The binder covers a mostly helical surface near the C-terminus of a bacterial YlxR domain-containing protein, where nonpolar side chains lie among charged ones.

Target: MKRDRRPRRSCLGCNAADGQSALLRIVIEHSGELKVDRLGTGRGGYLHQMESCWESFLRRKSLYRAFRQEVTRPAKEKLVLALRAGY

Starting binder: QREREARRRIRRMERRLERMLEYYMRNGAGEEGLAELRRVNRRLMRLLLRQIDRAERLGDRRERRRYFELAQRIDRRFLRRFNRLKRRLRRAQ

Structure prediction before any mutation:
Amino acid sequence: MKRDRRPRRSCLGCNAADGQSALLRIVIEHSGELKVDRLGTGRGGYLHQMESCWESFLRRKSLYRAFRQEVTRPAKEKLVLALRAGY
Amino acid sequence: QREREARRRIRRMERRLERMLEYYMRNGAGEEGLAELRRVNRRLMRLLLRQIDRAERLGDRRERRRYFELAQRIDRRFLRRFNRLKRRLRRAQ
């Protein structure tokens, strides 16, 4: 059994740090669309798979530090709906 | 035409989910009942996501907003009752 040795990351919703195995990794595509990326590399954000964290994430005014570009509210909304649909 | 059919499918699915939730709220839900509820809600959310994707491709901002708000309303009501059923099951174990 292998433990997760990766650094802890803060959730984009609640700001609490957690192990990466407890978080969904979120990346932004060239189109500006947000996606869950379980296998990819590169810059991304992290988000608990919890309704309260998703609601807080939607209320965030800026995600520039995580994604190094503007993230529109429609893009955040679509990601949350995809998470609710079981991505 | 296709839009009307999609709306009917979504409403049929919404009514099915509501009936299931009413039943389980009265009678309690086991693990299989909870799994069934989750599967039906996820299918409904996928139907709504497809309509949102279509509205985006067509540039129809009003329909996009309408479907997204409907999806949020349905899922919030679902999660509230679903989580209550989960807590009831855990207390019974």
């Amino acid at each position: 059994m292998k433990r997760d040795r990766r650094p802890r990351r803060s959730c984009l919703g609640c700001n609490a740090a957690d192990g990466q195995s407890a978080l969904l990794r979120i990346v932004i595509e060239h189109s500006g669309e947000l996606k869950v990326d379980r296998l990819g590399t590169g810059r991304g954000g992290y988000l608990h798979q919890m309704e309260s964290c998703w609601e807080s994430f939607l209320r965030r005014k800026s995600l520039y530090r995580a994604f190094r570009q503007e993230v529109t509210r429609p893009a955040k909304e679509k990601l949350v709906l995809a998470l609710r649909a079981g991505y | 035409q296709r839009e009307r059919e999609a709306r009917r499918r979504i409403r049929r699915m919404e009514r099915r989910l509501e009936r299931m939730l009413e039943y389980y709220m009265r009678n309690g839900a086991g693990e299989e009942g909870l799994a069934e509820l989750r599967r039906v809600n996820r299918r409904l959310m996928r139907l709504l996501l497809r309509q949102i994707d279509r509205a985006e491709r067509l540039g129809d901002r009003r329909e996009r907003r309408r479907y997204f708000e409907l999806a949020q309303r349905i899922d919030r009501r679902f999660l509230r009752r679903f989580n209550r059923l989960k807590r009831r099951l855990r207390r019974a174990q």

The binder initially meets this surface with its second and third helices, which face target L81, A82 and A85 and the charged E77, K78 and R84. Changes are always to the binder, and each variant is compared with the parent, the best design so far. All structures and outcomes here come from computer prediction, with no laboratory measurement behind them.

## Variant 1: I52L and A71E

This pair is predicted to bind worse. In the parent, I52 on helix 2 and A71 on helix 3 both rest against target L81. The variant cannot be placed reliably, so its contacts are unknown. A charged glutamate may suit that leucine poorly, though reshaping position 52 could also matter.

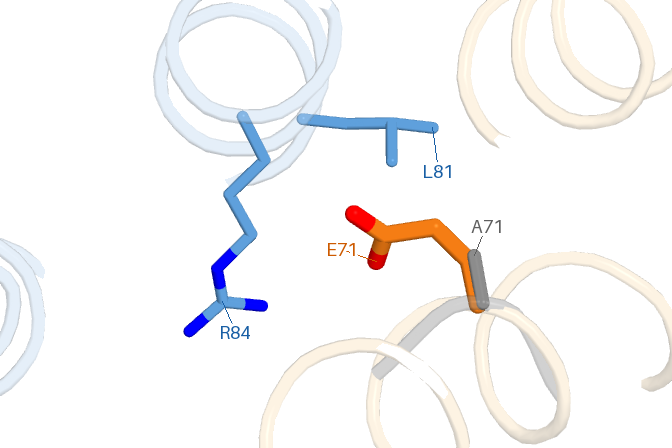
A71E laid onto the parent's pose near target L81 and R84, with the old side chain gray, the new one orange and target residues blue. Only one of the repeated predictions is pictured each time, with dashes for its possible hydrogen bonds; only those that persist from model to model count as bonds in the text.

## Variant 2: L49Q and L79K

Predicted binding is weaker with L49Q and L79K. The parent's L49 covers target L81 and A82, while L79 lies against target E51. Lysine might have paired with that glutamate, but no dependable pose emerges. Putting polar glutamine over a nonpolar patch is a plausible cost.

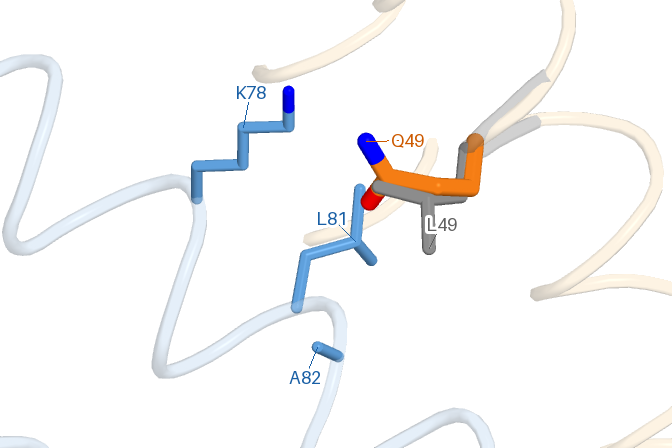
L49Q overlaid on the parent's pose, with target K78, L81 and A82.

## Variant 3: D53H and R64V

With these changes the binder is less likely to bind, by the model. D53 forms a salt bridge with target K78; R64 forms one with target E77 and hydrogen-bonds to the backbone of target P74. The new pose is uncertain, but neither replacement is well suited to keeping those charge pairs.

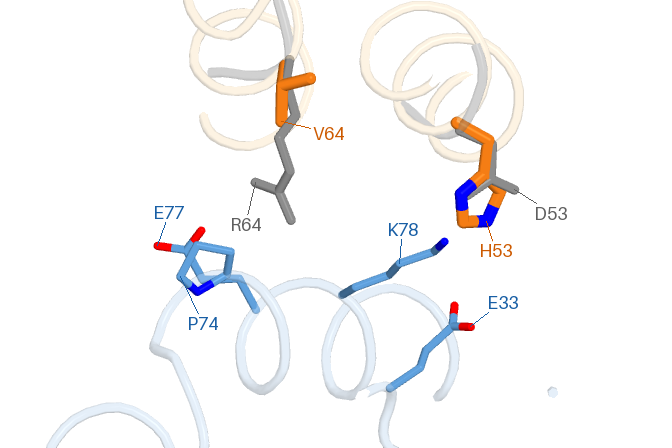
R64V and D53H laid onto the parent's pose, with target E33, P74, E77 and K78.

## Variant 4: M45L and R57A

The variant is predicted to bind more tightly and becomes the parent. L45 sits against target R84 and A85, as methionine did, and position 57 has no lasting target contact before or after. The contacts do not explain the gain, although the less flexible leucine may be easier to hold in place.

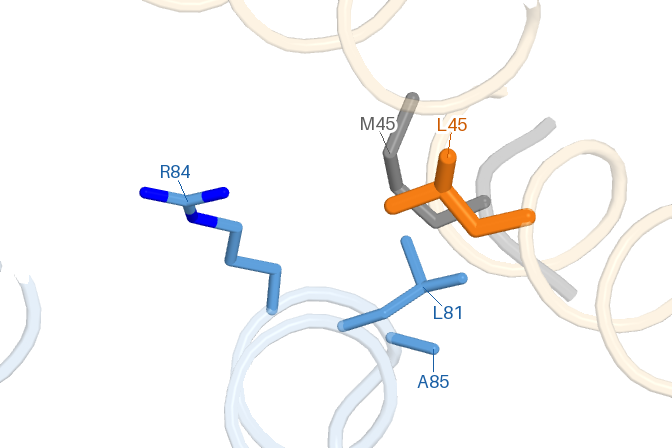
M45L beside target L81, R84 and A85.

## Variant 5: Y23H and Q72V

This is a predicted gain, and both changes are carried forward. Position 23, on helix 1, stays clear of the target. Q72 had no consistent contact, whereas V72 just brushes target E77 and L81.

Elsewhere, binder R46 gains a hydrogen bond to the backbone of target G86, and D53 gains one to target Y87 while approaching the like-charged E33. Binder R42 leaves target G86, and R64 leaves target P74. A shift in seating may be the benefit, but neither change can be credited alone.

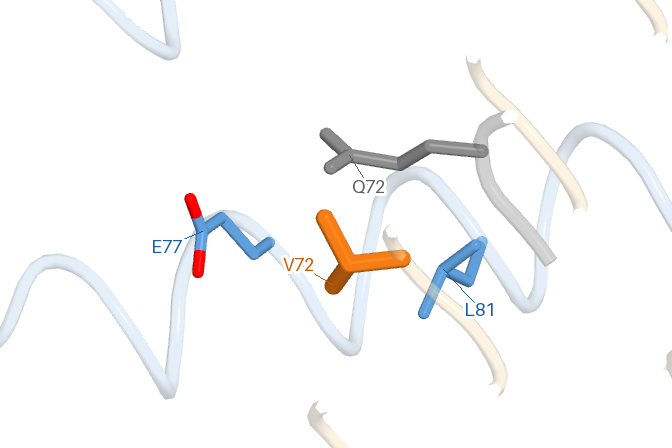
Q72V with target E77 and L81.

## Variant 6: L49I and I52Q

The pair is predicted to bind much worse. L49 now nestles among target K78, L81, A82 and Y87, while I52 only grazes K78. The variant has no trustworthy pose. Isoleucine branches nearer the backbone than leucine and may fit this site poorly, though the polar glutamine could share the blame.

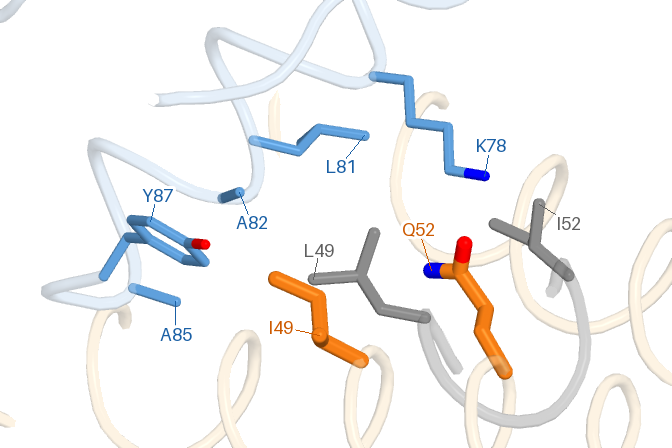
L49I and I52Q with target K78, L81, A82, A85 and Y87.

## Variant 7: R42W and L49E

These changes bring a large predicted loss. R42 lies against target A85, where a rigid tryptophan could be awkward. Glutamate would put a charge into the largely nonpolar site of L49, probably at the cost of shedding its water. With the placement unresolved, both explanations remain inferences.

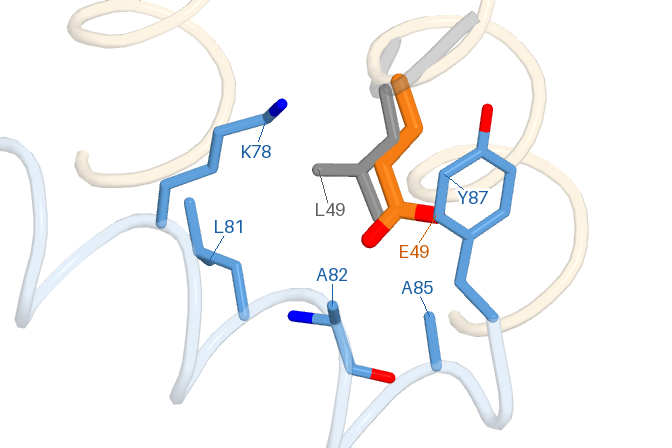
L49E overlaid on the parent's pose, with target K78, L81, A82, A85 and Y87.

## Variant 8: R50E and I52R

Predicted binding is far weaker, and the model settles on no clear arrangement. In the parent, R50 leans on target Y87 and I52 sits lightly beside target K78. Glutamate may be a poorer partner for the aromatic ring, and arginine at 52 would bring a positive charge near the lysine.

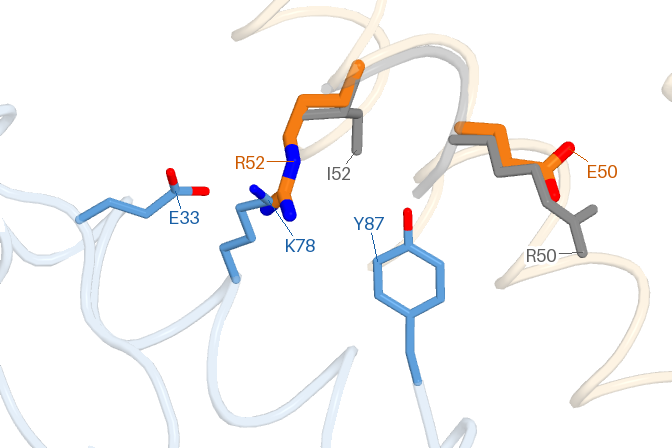
I52R and R50E laid onto the parent's pose, with target E33, K78 and Y87.

## Variant 9: R46N and D53K

This variant is much less likely to bind, by the model. R46 reaches the backbone of target G86 and rests on Y87, a span asparagine may be too short for. D53K reverses the charge that pairs with target K78 and gives up aspartate's hydrogen bond to Y87. No reliable pose shows which matters more.

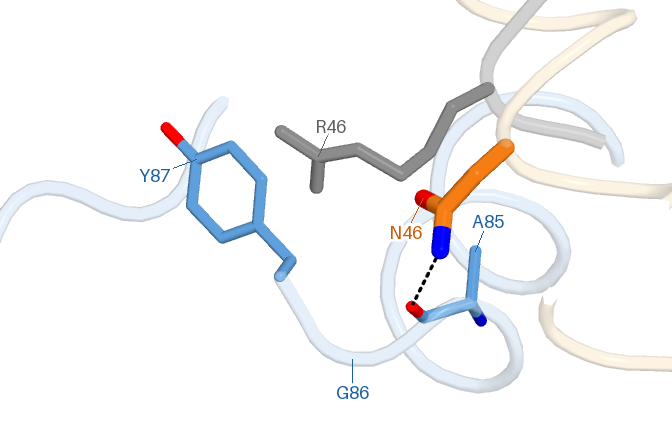
R46N near target A85, G86 and Y87.

## Variant 10: F68K and A71L

The result is a large predicted loss. F68, on helix 3, lies across target P74, E77, K78 and L81, and A71 makes slight contact with L81. The variant's position is undetermined. Lysine would replace a broad nonpolar contact with a charge near K78, and leucine might crowd the space that alanine occupies.

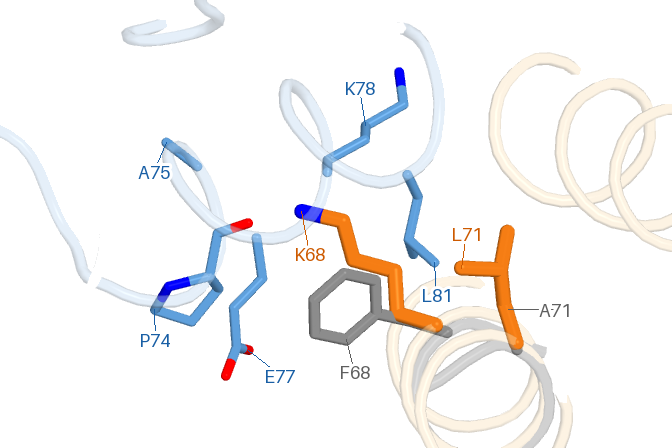
F68K and A71L overlaid on the parent's pose, with target P74, A75, E77, K78 and L81.

## Variant 11: G30T and L58E

The pair is predicted to bind better and gives the next parent. Neither position 30, in a loop, nor position 58, on helix 2, holds a contact with the target before or after. Binder R64 does gain a salt bridge to target E33, so the effect may be indirect, through the binder's shape or orientation.

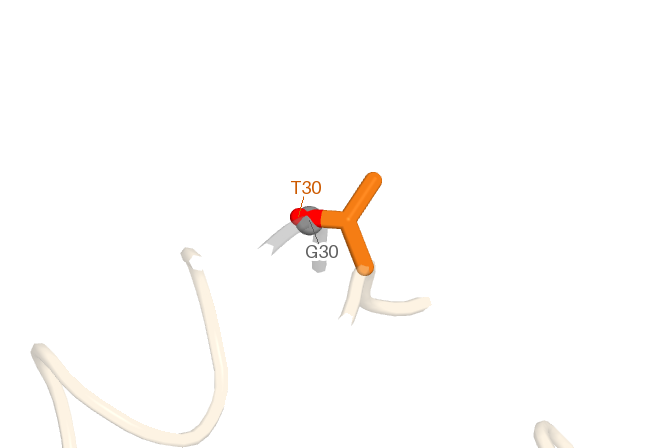
G30T, with no target residue close enough to be drawn.

## Variant 12: D75S and R84Q

With both binder changes, predicted binding is much weaker. D75 touches target L81 and forms a salt bridge with target R84; serine keeps only a hydrogen bond to that arginine. The binder's own position 84 has no regular target contact in either form.

Binder L45, A71 and L79 gain contacts with target R84, L81 and E51, respectively, but L49 loses target K78 and Y87, and R50 also loses Y87. This suggests that the charge pair helps set the binder's position.

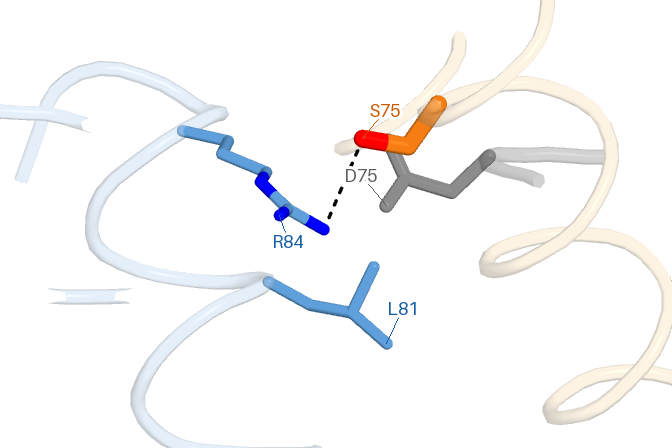
D75S with target L81 and R84.

## Variant 13: R42F and F68W

This variant is predicted to bind far more weakly and cannot be positioned with confidence. The parent's R42 now hydrogen-bonds to the backbone of target R84, which a phenylalanine side chain cannot do. Tryptophan stays aromatic but may be too bulky for the site among target P74, E77, K78 and L81.

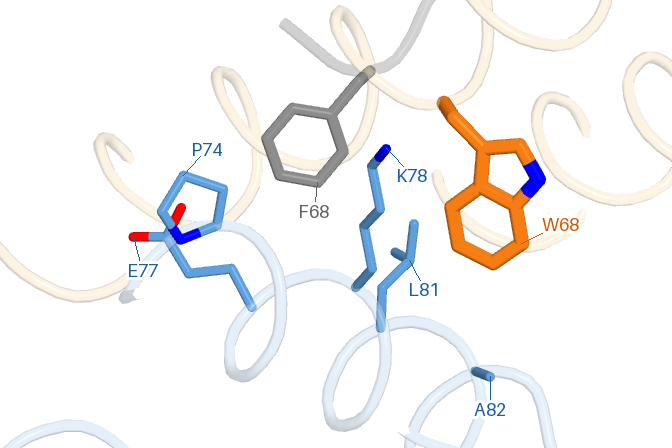
F68W with target P74, E77, K78, L81 and A82.

## Variant 14: L49A and D53V

Together these are predicted to bind much worse. Alanine would leave much of leucine's site over target L81 and A82 empty. Valine can make neither aspartate's salt bridge to target K78 nor its hydrogen bond to Y87. Either could account for the lack of a settled pose.

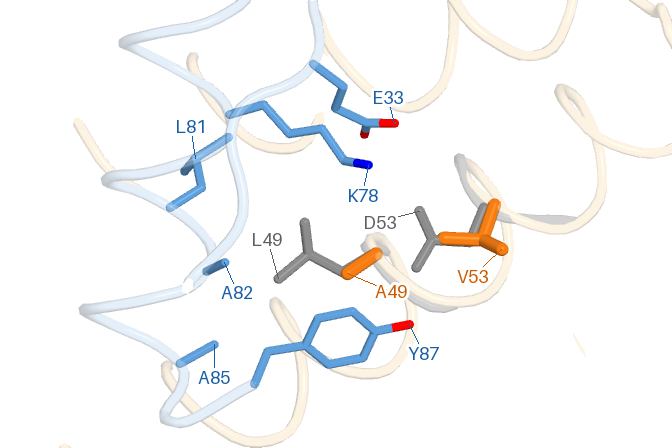
L49A and D53V laid onto the parent's pose, with target E33, K78, L81, A82, A85 and Y87.

## Variant 15: L49A and E56D

The predicted loss is again large, with no credible pose. E56 sits near the like-charged target E33, and aspartate keeps that charge on a shorter side chain. Since L49A loses here even with D53 intact, the missing leucine is the likelier cause, although it is never changed alone.

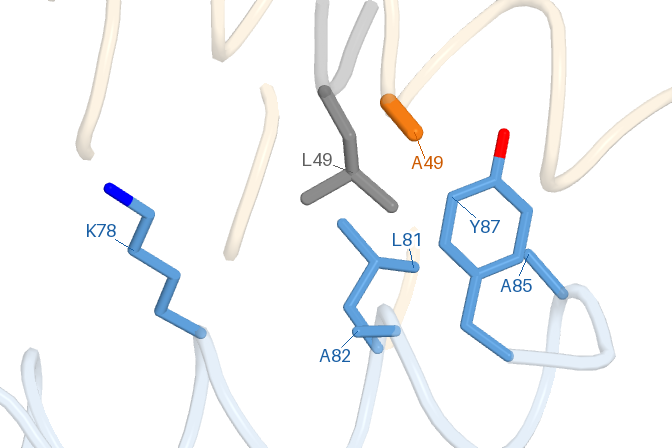
L49A with target K78, L81, A82, A85 and Y87.

## Variant 16: F68E and L79I

This combination is far less likely to bind, by the model, and its contacts cannot be assigned. Glutamate would replace the ring of F68 with a negative charge near target E77. L79, now against target R84, changes only in shape. That both lysine and glutamate at 68 accompany losses suggests a preference for nonpolar side chains.

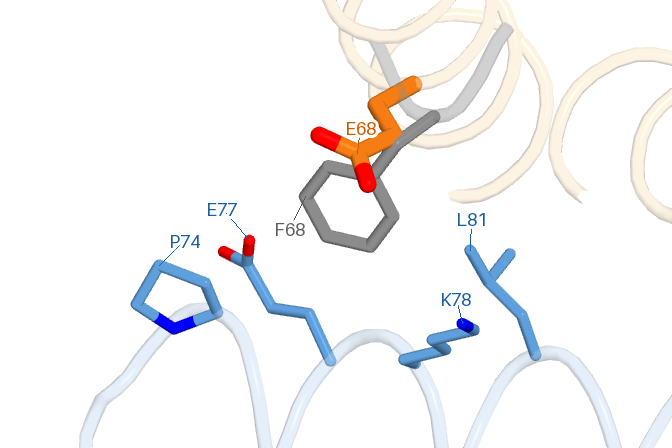
F68E with target P74, E77, K78 and L81.

## Variant 17: R50L and I52E

The variant is predicted to bind more weakly. L50 only skims target Y87, where arginine made fuller contact. E52 keeps isoleucine's contact with target K78 and adds a salt bridge, but binder D53 loses its own bridge to that lysine, and L49 loses touch with it. New contacts from L45 to target L81 and V72 to target E77 apparently do not compensate. The added charge pair seems merely to displace an existing one.

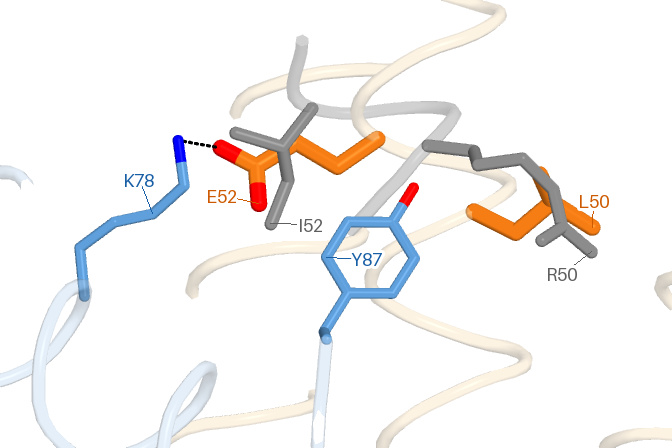
I52E and R50L with target K78 and Y87.

## Variant 18: L45I and F68L

Predicted binding is stronger, and this becomes the parent. I45 keeps leucine's contact with target A85 and adds L81. L68 retains target P74 and K78 but gives up E77 and L81, while binder V72 now rests against E77. Position 68 thus need not be aromatic. The helices may share the surface more comfortably, but the gain belongs to the pair.

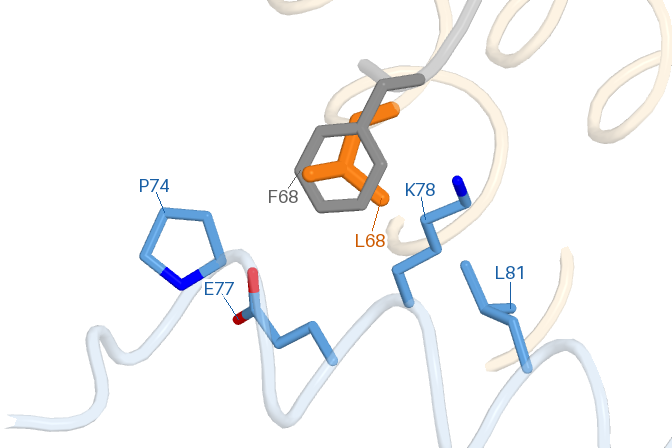
F68L with target P74, E77, K78 and L81.

## Variant 19: R42L and L49M

These changes are predicted to bind much worse. R42 hydrogen-bonds to the backbone of target R84 and A85, whereas leucine makes only glancing contact there. M49 keeps target A82 and Y87 but trades L81 for K78. Binder I45, R46 and R50 also lose their contacts with target A85, the G86 backbone and Y87, respectively, suggesting that helix 2 loosens from the target's tail.

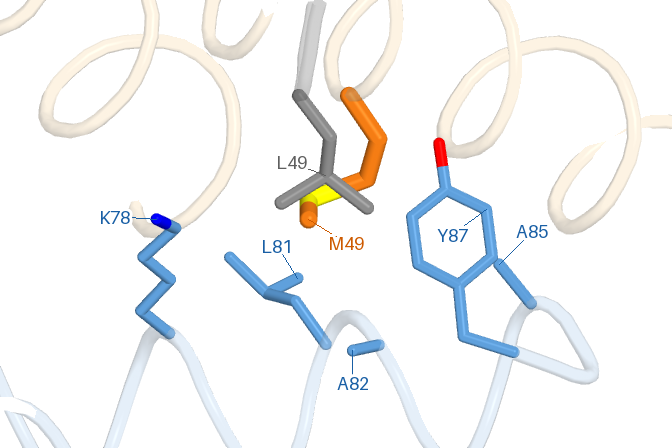
L49M with target K78, L81, A82, A85 and Y87.

## The resulting design

The best design is variant 18, which has a confidently modelled interface and is predicted to bind far better than the start. It carries Y23H, G30T, M45I, R57A, L58E, F68L and Q72V.

Final binder: QREREARRRIRRMERRLERMLEHYMRNGATEEGLAELRRVNRRLIRLLLRQIDRAEAEGDRRERRRYLELAVRIDRRFLRRFNRLKRRLRRAQ

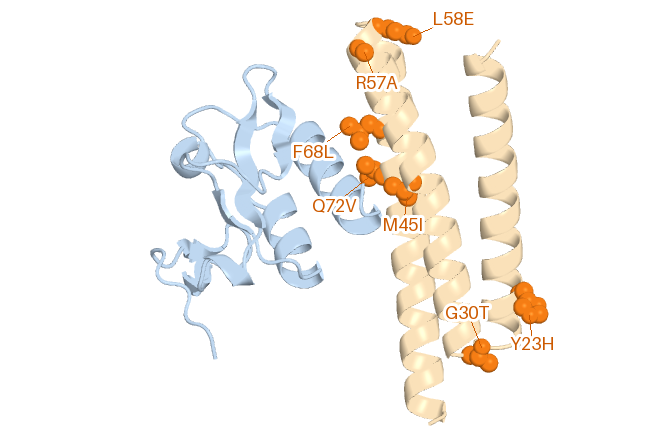
The final complex, with the target pale blue, the binder pale orange and side chains that differ from the start as orange spheres.

Because changes came in pairs, preferences at single positions are inferred. The predictions favor a nonpolar center over target L81, A82 and A85, built from binder L49, I45 and a small A71. Leucine at 49 looks especially important, since every replacement, even isoleucine or methionine, accompanies a loss. Beside this center, they favor I52 against target K78, a moderately sized nonpolar residue at 68 against P74 and K78, V72 against E77, and L79 against R84.

Around the rim, the predictions favor arginines at binder 42, 46 and 50 to hold the target's terminal backbone and Y87. Aspartates at 53 and 75 pair with target K78 and R84, and binder R64 pairs with target E33. They argue against charge or extra bulk at 68 and 71, nonpolar replacements for R42, removing either aspartate's charge, and a second acid competing for target K78.